Client: The target is a bacterial RidA family protein with this sequence: MKKTGYNTENLGQLPWFNWGLDVSGAKDFFFVTGTCDYNHKGVIKNPNDPIGQTKQILAYMEEVFSQAGYTKQDIVAINWCVTKDVNPAQTRAILKVWEDYIDDLEVKPSGGTWKYIHALIDPGMMVELELILAR

The starting minibinder is: SEAEFIIELIQDVKELVEALRNSGAPSEETYEQFKKSAEWFKEEAKKFPDNEELQKEVEAFAEAVDEYLAALLAHNQ

Modelled complex:
């Protein structure tokens, strides 16, 4: 498999994602379902803390995709949903959590779309992420 | 450190406040979000009450949000 990042000087240059990501010769794909900080007992471990929810979500997603032998090096795309209660300062902090998580990736994934939505499926959920992996 | 991380966040979001103030289309919804950011920074800074640089940055951010409000009020005239 080969990953090639594509960018344009007409858009800002950012070190934590590529504006486009070409994935050639992938054999297998893994799609992570949208994940919230919401465990099997219905507990949000990080209430009113969207940064903490993001960290917990990344840990849950890694538990899931590692069972199939994938690693974070295989991440090719992310998509973001946050509730309207997440302010711009918290948005930047959440992005920093992600930047730190992917800092050691050889080729940065596609950045996806950041969406502010009215609410997630249950009260107290402030962040929902999904990932696509390829190898 | 955590305090330095918060200072960097303040500076990043302050640049956004200033850029949107200068764009010529300030909005009440954006002002309310910047105000919530200022409240959150103030709350986070309570973890480091003796960090004078952080406290000054929190105050500078609040002032930038006040300037955004002033631009919003002028725009709506």
């Amino acid at each position: 498999m080969k990953k090639t990042g594509y960018n344009t000087e007409n858009l800002g240059q950012l070190p934590w994602f590529n504006w486009g990501l070409d994935v050639s010769g992938a054999k297998d794909f893994f799609f992570v379902t949208g994940t919230c900080d919401y465990n099997h007992k219905g507990v949000i471990k990080n209430p009113n803390d969207p940064i903490g929810q993001t960290k917990q979500i990344l840990a849950y997603m890694e538990e899931v995709f590692s069972q199939a032998g994938y690693t974070k090096q295989d991440i090719v795309a992310i998509n973001w949903c946050v509730t309207k209660d997440v302010n711009p300062a918290q948005t930047r902090a959440i992005l920093k959590v992600w930047e730190d998580y992917i800092d050691d990736l050889e080729v940065k994934p596609s950045g996806g779309t950041w969406k502010y939505i009215h609410a997630l499926i249950d009260p107290g959920m402030m962040v929902e992420l999904e990932l696509i992996l390829a190898r | 450190s955590e305090a330095e991380f918060i200072i960097e966040l303040i500076q990043d979001v302050k640049e956004l406040v200033e850029a949107l103030r200068n764009s010529g289309a300030p909005s009440e919804e954006t002002y309310e979000q910047f105000k919530k950011s200022a409240e959150w920074f103030k709350e986070e800074a309570k973890k480091f009450p003796d960090n004078e640089e952080l406290q000054k940055e929190v105050e500078a951010f609040a002032e930038a949000v006040d300037e955004y409000l002033a631009a919003l009020l002028a725009h709506n005239q």

Where do they meet?

Consultant: Mostly along a target helix carrying P88, A89, Q90, R92, A93 and K96, plus loop residue N87 and nearby I51. The binder contributes F5, L9, D12 and V13 from its first helix, and Q33, F34, S37, W40 and F41 from its second. However plausible they look, these structures and binding outcomes are computed, not measured.

Client: What happens with L9I and S37T together?

Consultant: Binder L9 rests against target R92 and A93, while S37 touches A89 and hydrogen-bonds to its backbone and to N87. Predicted binding is sharply reduced, with no reliable bound arrangement. Both replacements branch near the backbone, which may crowd the interface or strain the helices, but neither is tested alone.

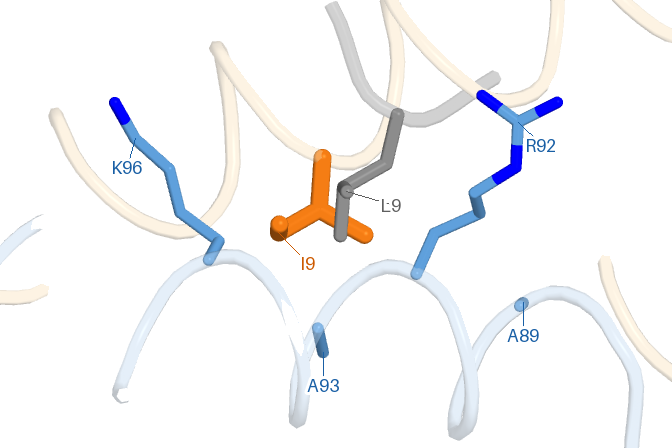
L9I is shown near target A89, R92, A93 and K96, with the old side chain gray, the new one orange and target residues blue. Dashes in these pictures mark polar contacts in a single prediction; the discussion ignores those that don't recur across predictions.

Client: And H75Q?

Consultant: H75, in the binder's third helix, has no lasting contact with the target. Predicted binding is essentially unchanged. Glutamine makes none either, so the starting design remains the running best.

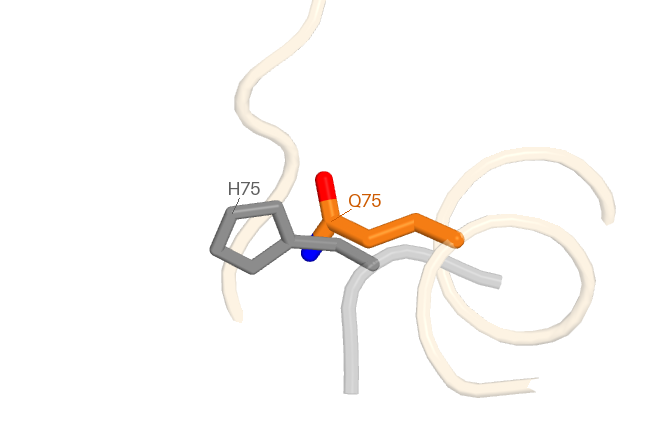
H75Q is shown with no target residue close enough to draw.

Client: What about K36Y?

Consultant: Binder K36 only grazes target N87. The substitution is predicted to destabilize the complex greatly, leaving its geometry uncertain. A bulky, rigid ring may not fit beside that loop.

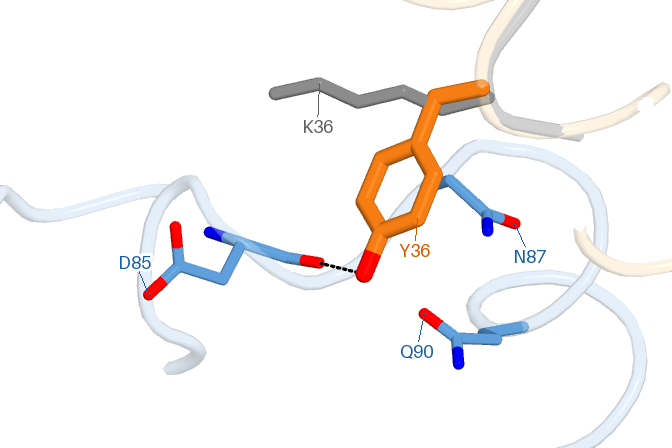
K36Y is shown near target D85, N87 and Q90.

Client: How does F34S fare?

Consultant: The binder's F34 ring lies against target P88. This variant is a far poorer predicted binder and finds no dependable placement. Aromatic rings pair well with proline, and serine is probably too small to replace that surface.

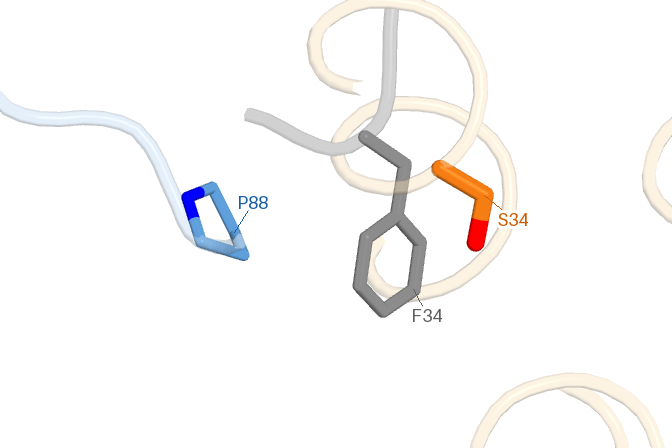
F34S is shown beside target P88.

Client: And its neighbor, with Q33T?

Consultant: Binder Q33 also touches target P88. Predicted affinity decreases, though less severely, and the docking becomes uncertain. Short, branched threonine may lack the reach and suit the helix less well.

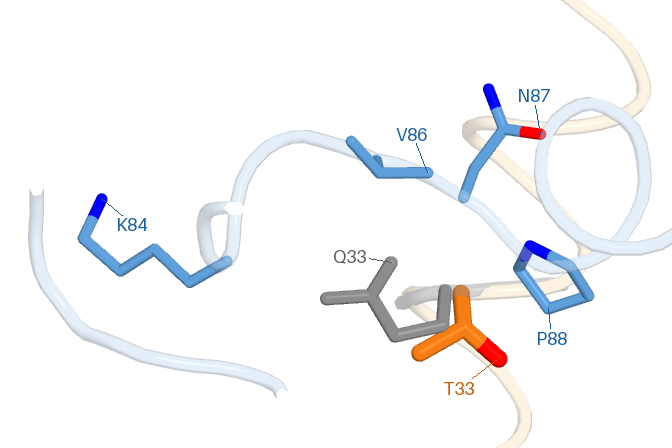
Q33T is shown near target K84, V86, N87 and P88.

Client: What does K36N do?

Consultant: It replaces the lysine that skims target N87. Predicted binding stays about level, so it is not kept. Asparagine sits against N87, while binder F5 loses its contact with A93. This position apparently tolerates a compact polar residue more readily than tyrosine.

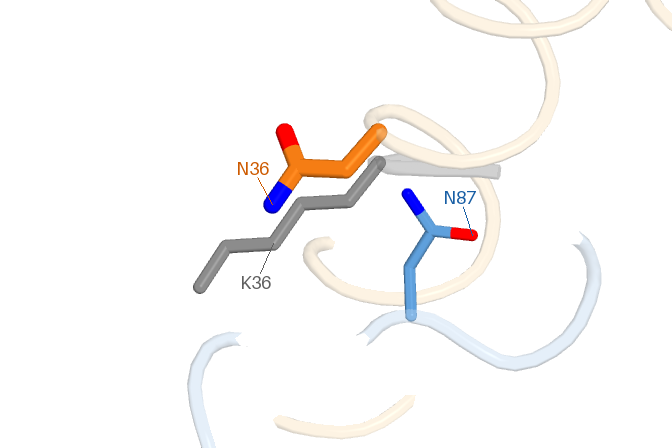
K36N is shown beside target N87.

Client: Suppose F34M comes with S37L?

Consultant: Binder F34 covers target P88, and S37 hydrogen-bonds to N87 and the A89 backbone. The variant underperforms badly in silico, without a trustworthy pose. Methionine has no ring, and leucine adds bulk while removing the hydroxyl; either could be responsible.

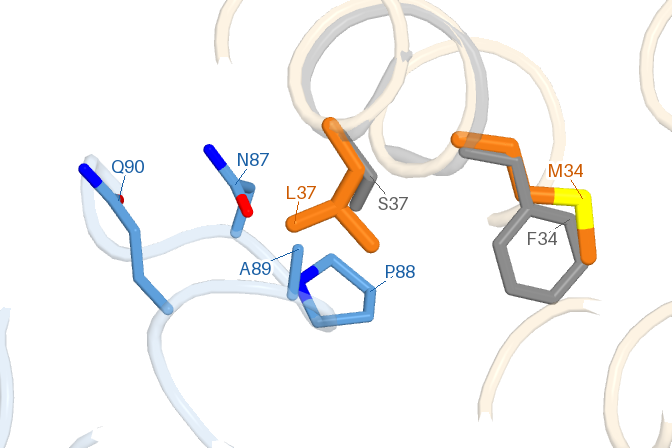
F34M and S37L are overlaid on the earlier design's pose near target N87, P88, A89 and Q90.

Client: What about Q33V with F34I?

Consultant: Both original residues touch target P88. Predicted affinity decreases steeply, and no convincing complex emerges. Hydrophobicity alone seems insufficient here, perhaps because branched side chains fit the proline poorly, though their separate effects are unknown.

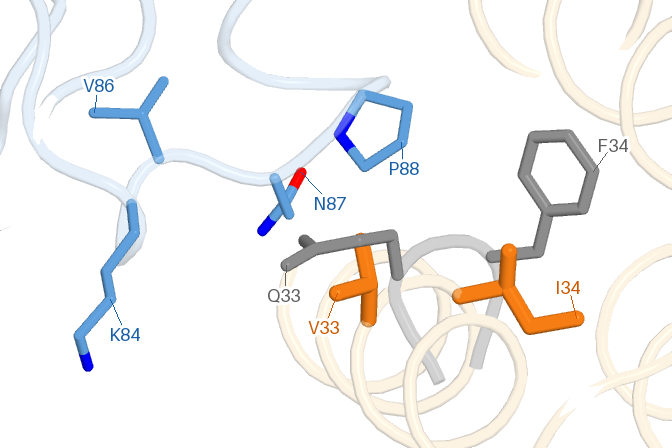
Q33V and F34I are shown near target K84, V86, N87 and P88.

Client: And Q33R with K36Y?

Consultant: Binder Q33 meets target P88, and K36 brushes N87. Predicted binding is greatly reduced, with the binder's placement unresolved. K36Y alone does similar damage, so this says little about arginine.

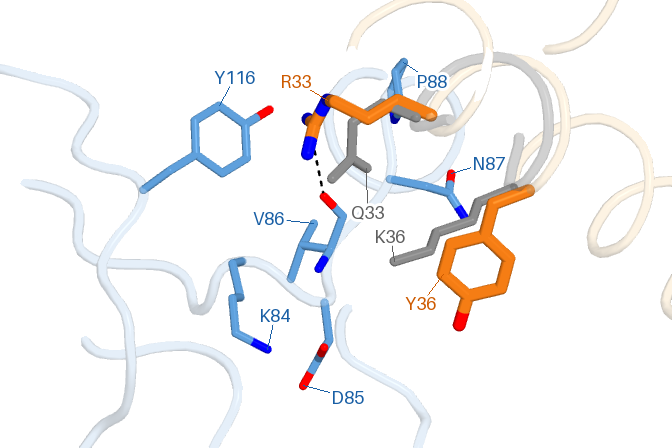
Q33R and K36Y are shown near target K84, D85, V86, N87, P88 and Y116.

Client: How about F41L?

Consultant: Binder F41 leans on target A89. The substitution is predicted to stabilize the complex, and it becomes the running best. Leucine keeps the same contact, so the contacts do not explain the gain. It may simply fit more comfortably against the alanine.

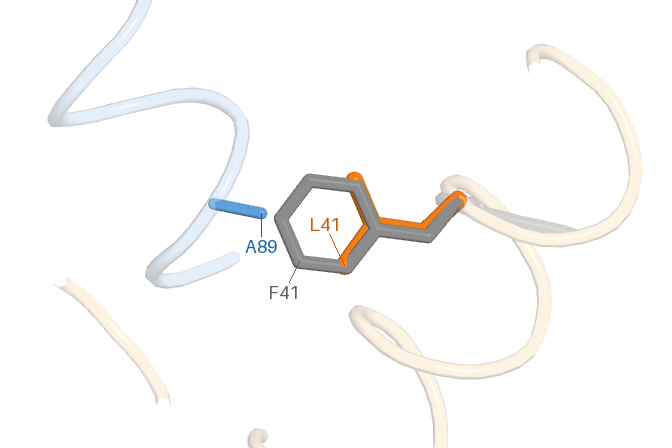
F41L is shown beside target A89.

Client: From there, what do F5L and L41A do?

Consultant: Binder F5 touches target A93 and K96, and L41 touches A89. The variant is a poorer predicted binder than the running best. L5 retains only K96, and A41 makes no steady contact. Binder W40 also loses I51, although K36 gains N87. Shrinking both side chains probably removes useful packing, but their shares cannot be separated.

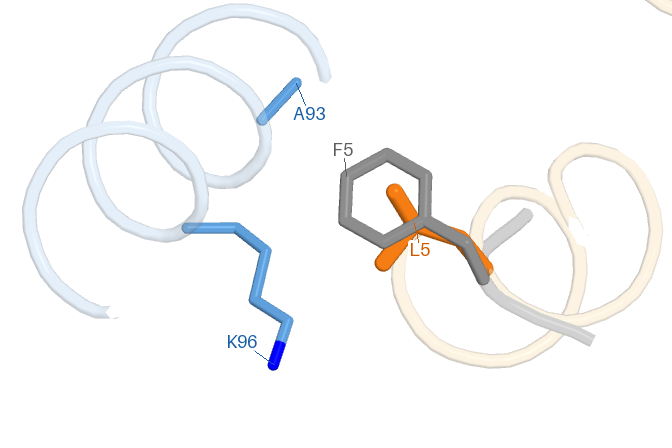
F5L is shown near target A93 and K96.

Client: What about Q33K with F34Y?

Consultant: In the running best, both original residues contact target P88, and Q33 also hydrogen-bonds to the K84 backbone. Predicted binding is improved, and both substitutions are carried forward. K33 and Y34 still touch P88, the K84 bond disappears, and binder D12 gains packing against R92. A long chain beside a ring seems to suit the proline, though neither substitution can take the credit alone.

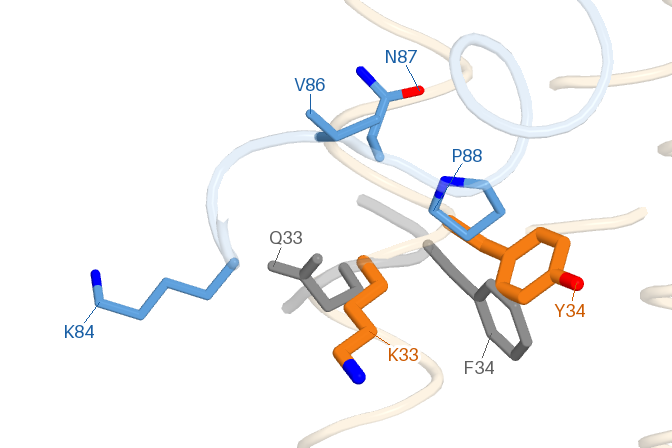
Q33K and F34Y are shown near target K84, V86, N87 and P88.

Client: Then K33R?

Consultant: Binder K33 lies along target P88. Predicted affinity is about the same, so lysine stays. Arginine keeps P88, reaches Y116, and hydrogen-bonds to both Y116 and the V86 backbone. The cost of taking polar groups out of water may offset those extra bonds.

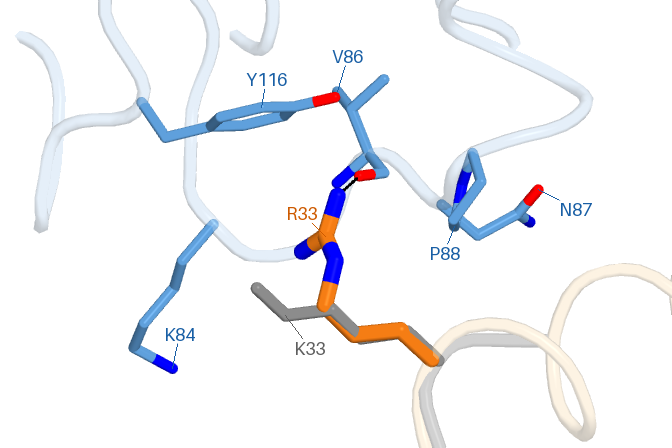
K33R is shown near target K84, V86, N87, P88 and Y116.

Client: And Y34H?

Consultant: Binder Y34 rests on target P88. The variant performs comparably in silico, and tyrosine is retained. Histidine preserves the contact, suggesting that a flat ring matters more than which ring it is.

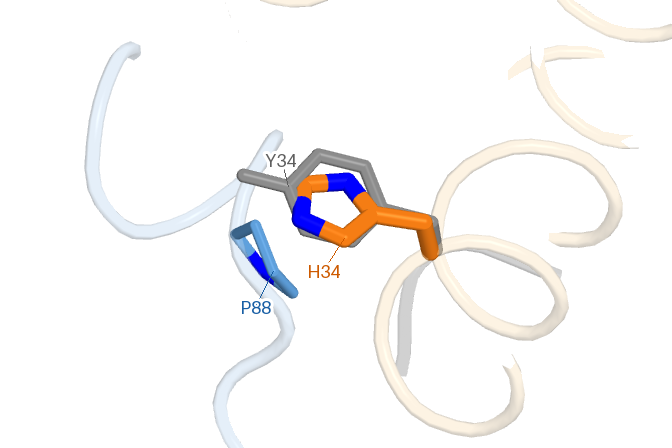
Y34H is shown beside target P88.

Client: What happens with L9V?

Consultant: Binder L9 sits against target R92 and A93. Predicted affinity increases, making this the running best. Valine keeps both contacts. Elsewhere on the binder, F5 gains V97, E8 gains K96, and V13 trades R92 for P88. The smaller side chain may let the first helix settle more snugly. It also shows that branching near the backbone is not itself a problem here.

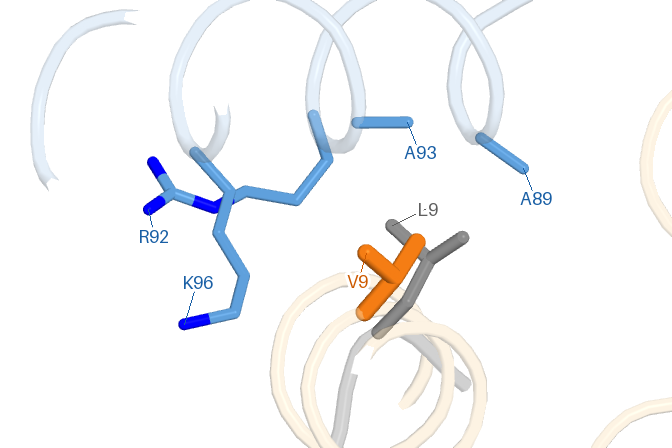
L9V is shown near target A89, R92, A93 and K96.

Client: How do V9I and S37M fare together?

Consultant: Binder V9 contacts target R92 and A93, and S37 bonds to N87 and the A89 backbone. The pair is predicted to destabilize the complex severely, and no credible pose remains. Both add bulk, and methionine cannot reproduce serine's hydrogen bonds. Losing those is a plausible cause, but isoleucine may contribute.

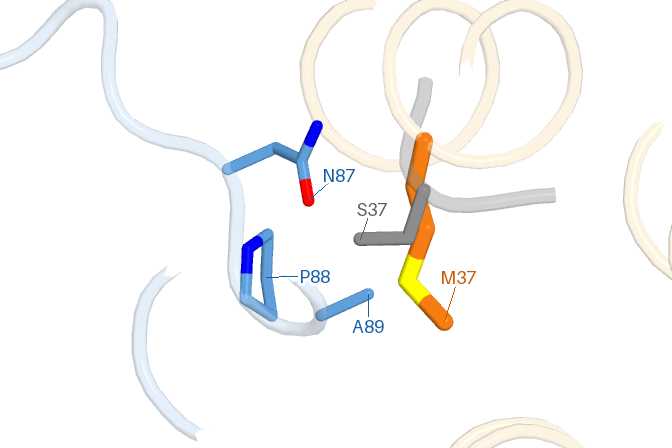
S37M is shown near target N87, P88 and A89.

Client: And V9W with W40N?

Consultant: Binder V9 meets target R92 and A93, while W40 spans I51, A89 and Q90. This variant underperforms by a wide margin in silico, with no well-defined binding position. Tryptophan may overfill position 9, and asparagine may leave the broad patch under W40 uncovered. Either or both could matter.

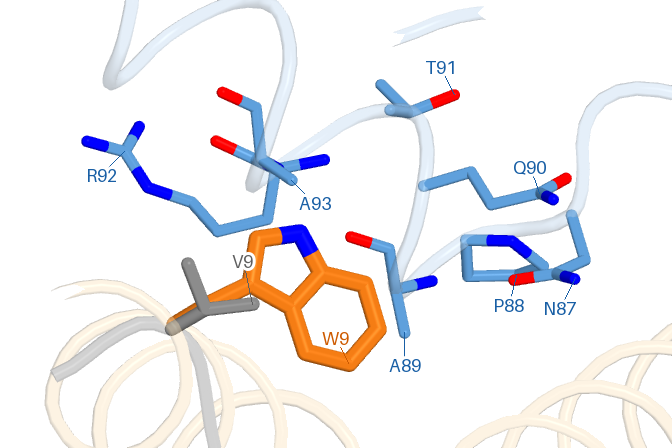
V9W is overlaid on the earlier design's pose near target N87, P88, A89, Q90, T91, R92 and A93.

Client: Which design is best overall?

Consultant: The one carrying L9V, Q33K, F34Y and F41L. It is a far better predicted binder than the start, with a confidently modelled interface. Its sequence is: SEAEFIIEVIQDVKELVEALRNSGAPSEETYEKYKKSAEWLKEEAKKFPDNEELQKEVEAFAEAVDEYLAALLAHNQ

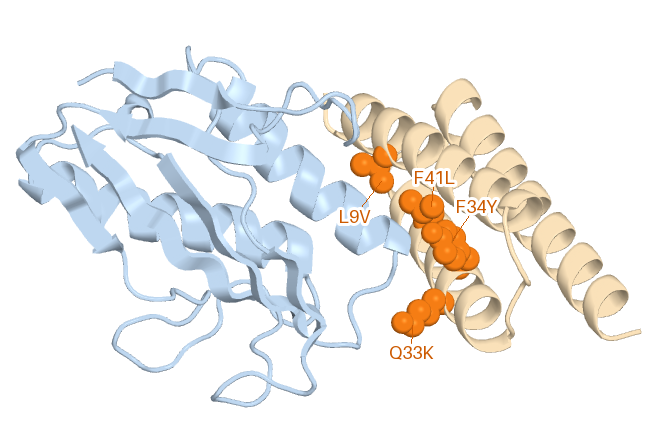
The whole final complex is shown with the target pale blue, the binder pale orange and side chains that differ from the start as orange spheres.

Client: So what does this target want from a binder?

Consultant: The predictions favor closely fitted side chains around target P88, A89 and A93. For P88, they favor a ring at binder position 34 and a long, flexible residue at 33. At 9, facing R92 and A93, and at 41, facing A89, they favor moderate hydrophobic size: valine over leucine, and leucine over phenylalanine, respectively.

The best model also keeps S37 hydrogen-bonded to N87 and the A89 backbone, W40 across I51, A89 and Q90, and F5 against A93, K96 and V97. Every variant replacing one of those three loses predicted affinity, although always with a second substitution present. V13 covers P88 and A89, and acidic E8 and D12 form salt bridges with target K96 and R92, but none of these is varied.

The predictions argue against serine at 34, threonine at 33 and tyrosine at 36. With less certainty, they also discourage enlarging 9 or 37 and shrinking 5 or 40, or cutting 41 down to alanine.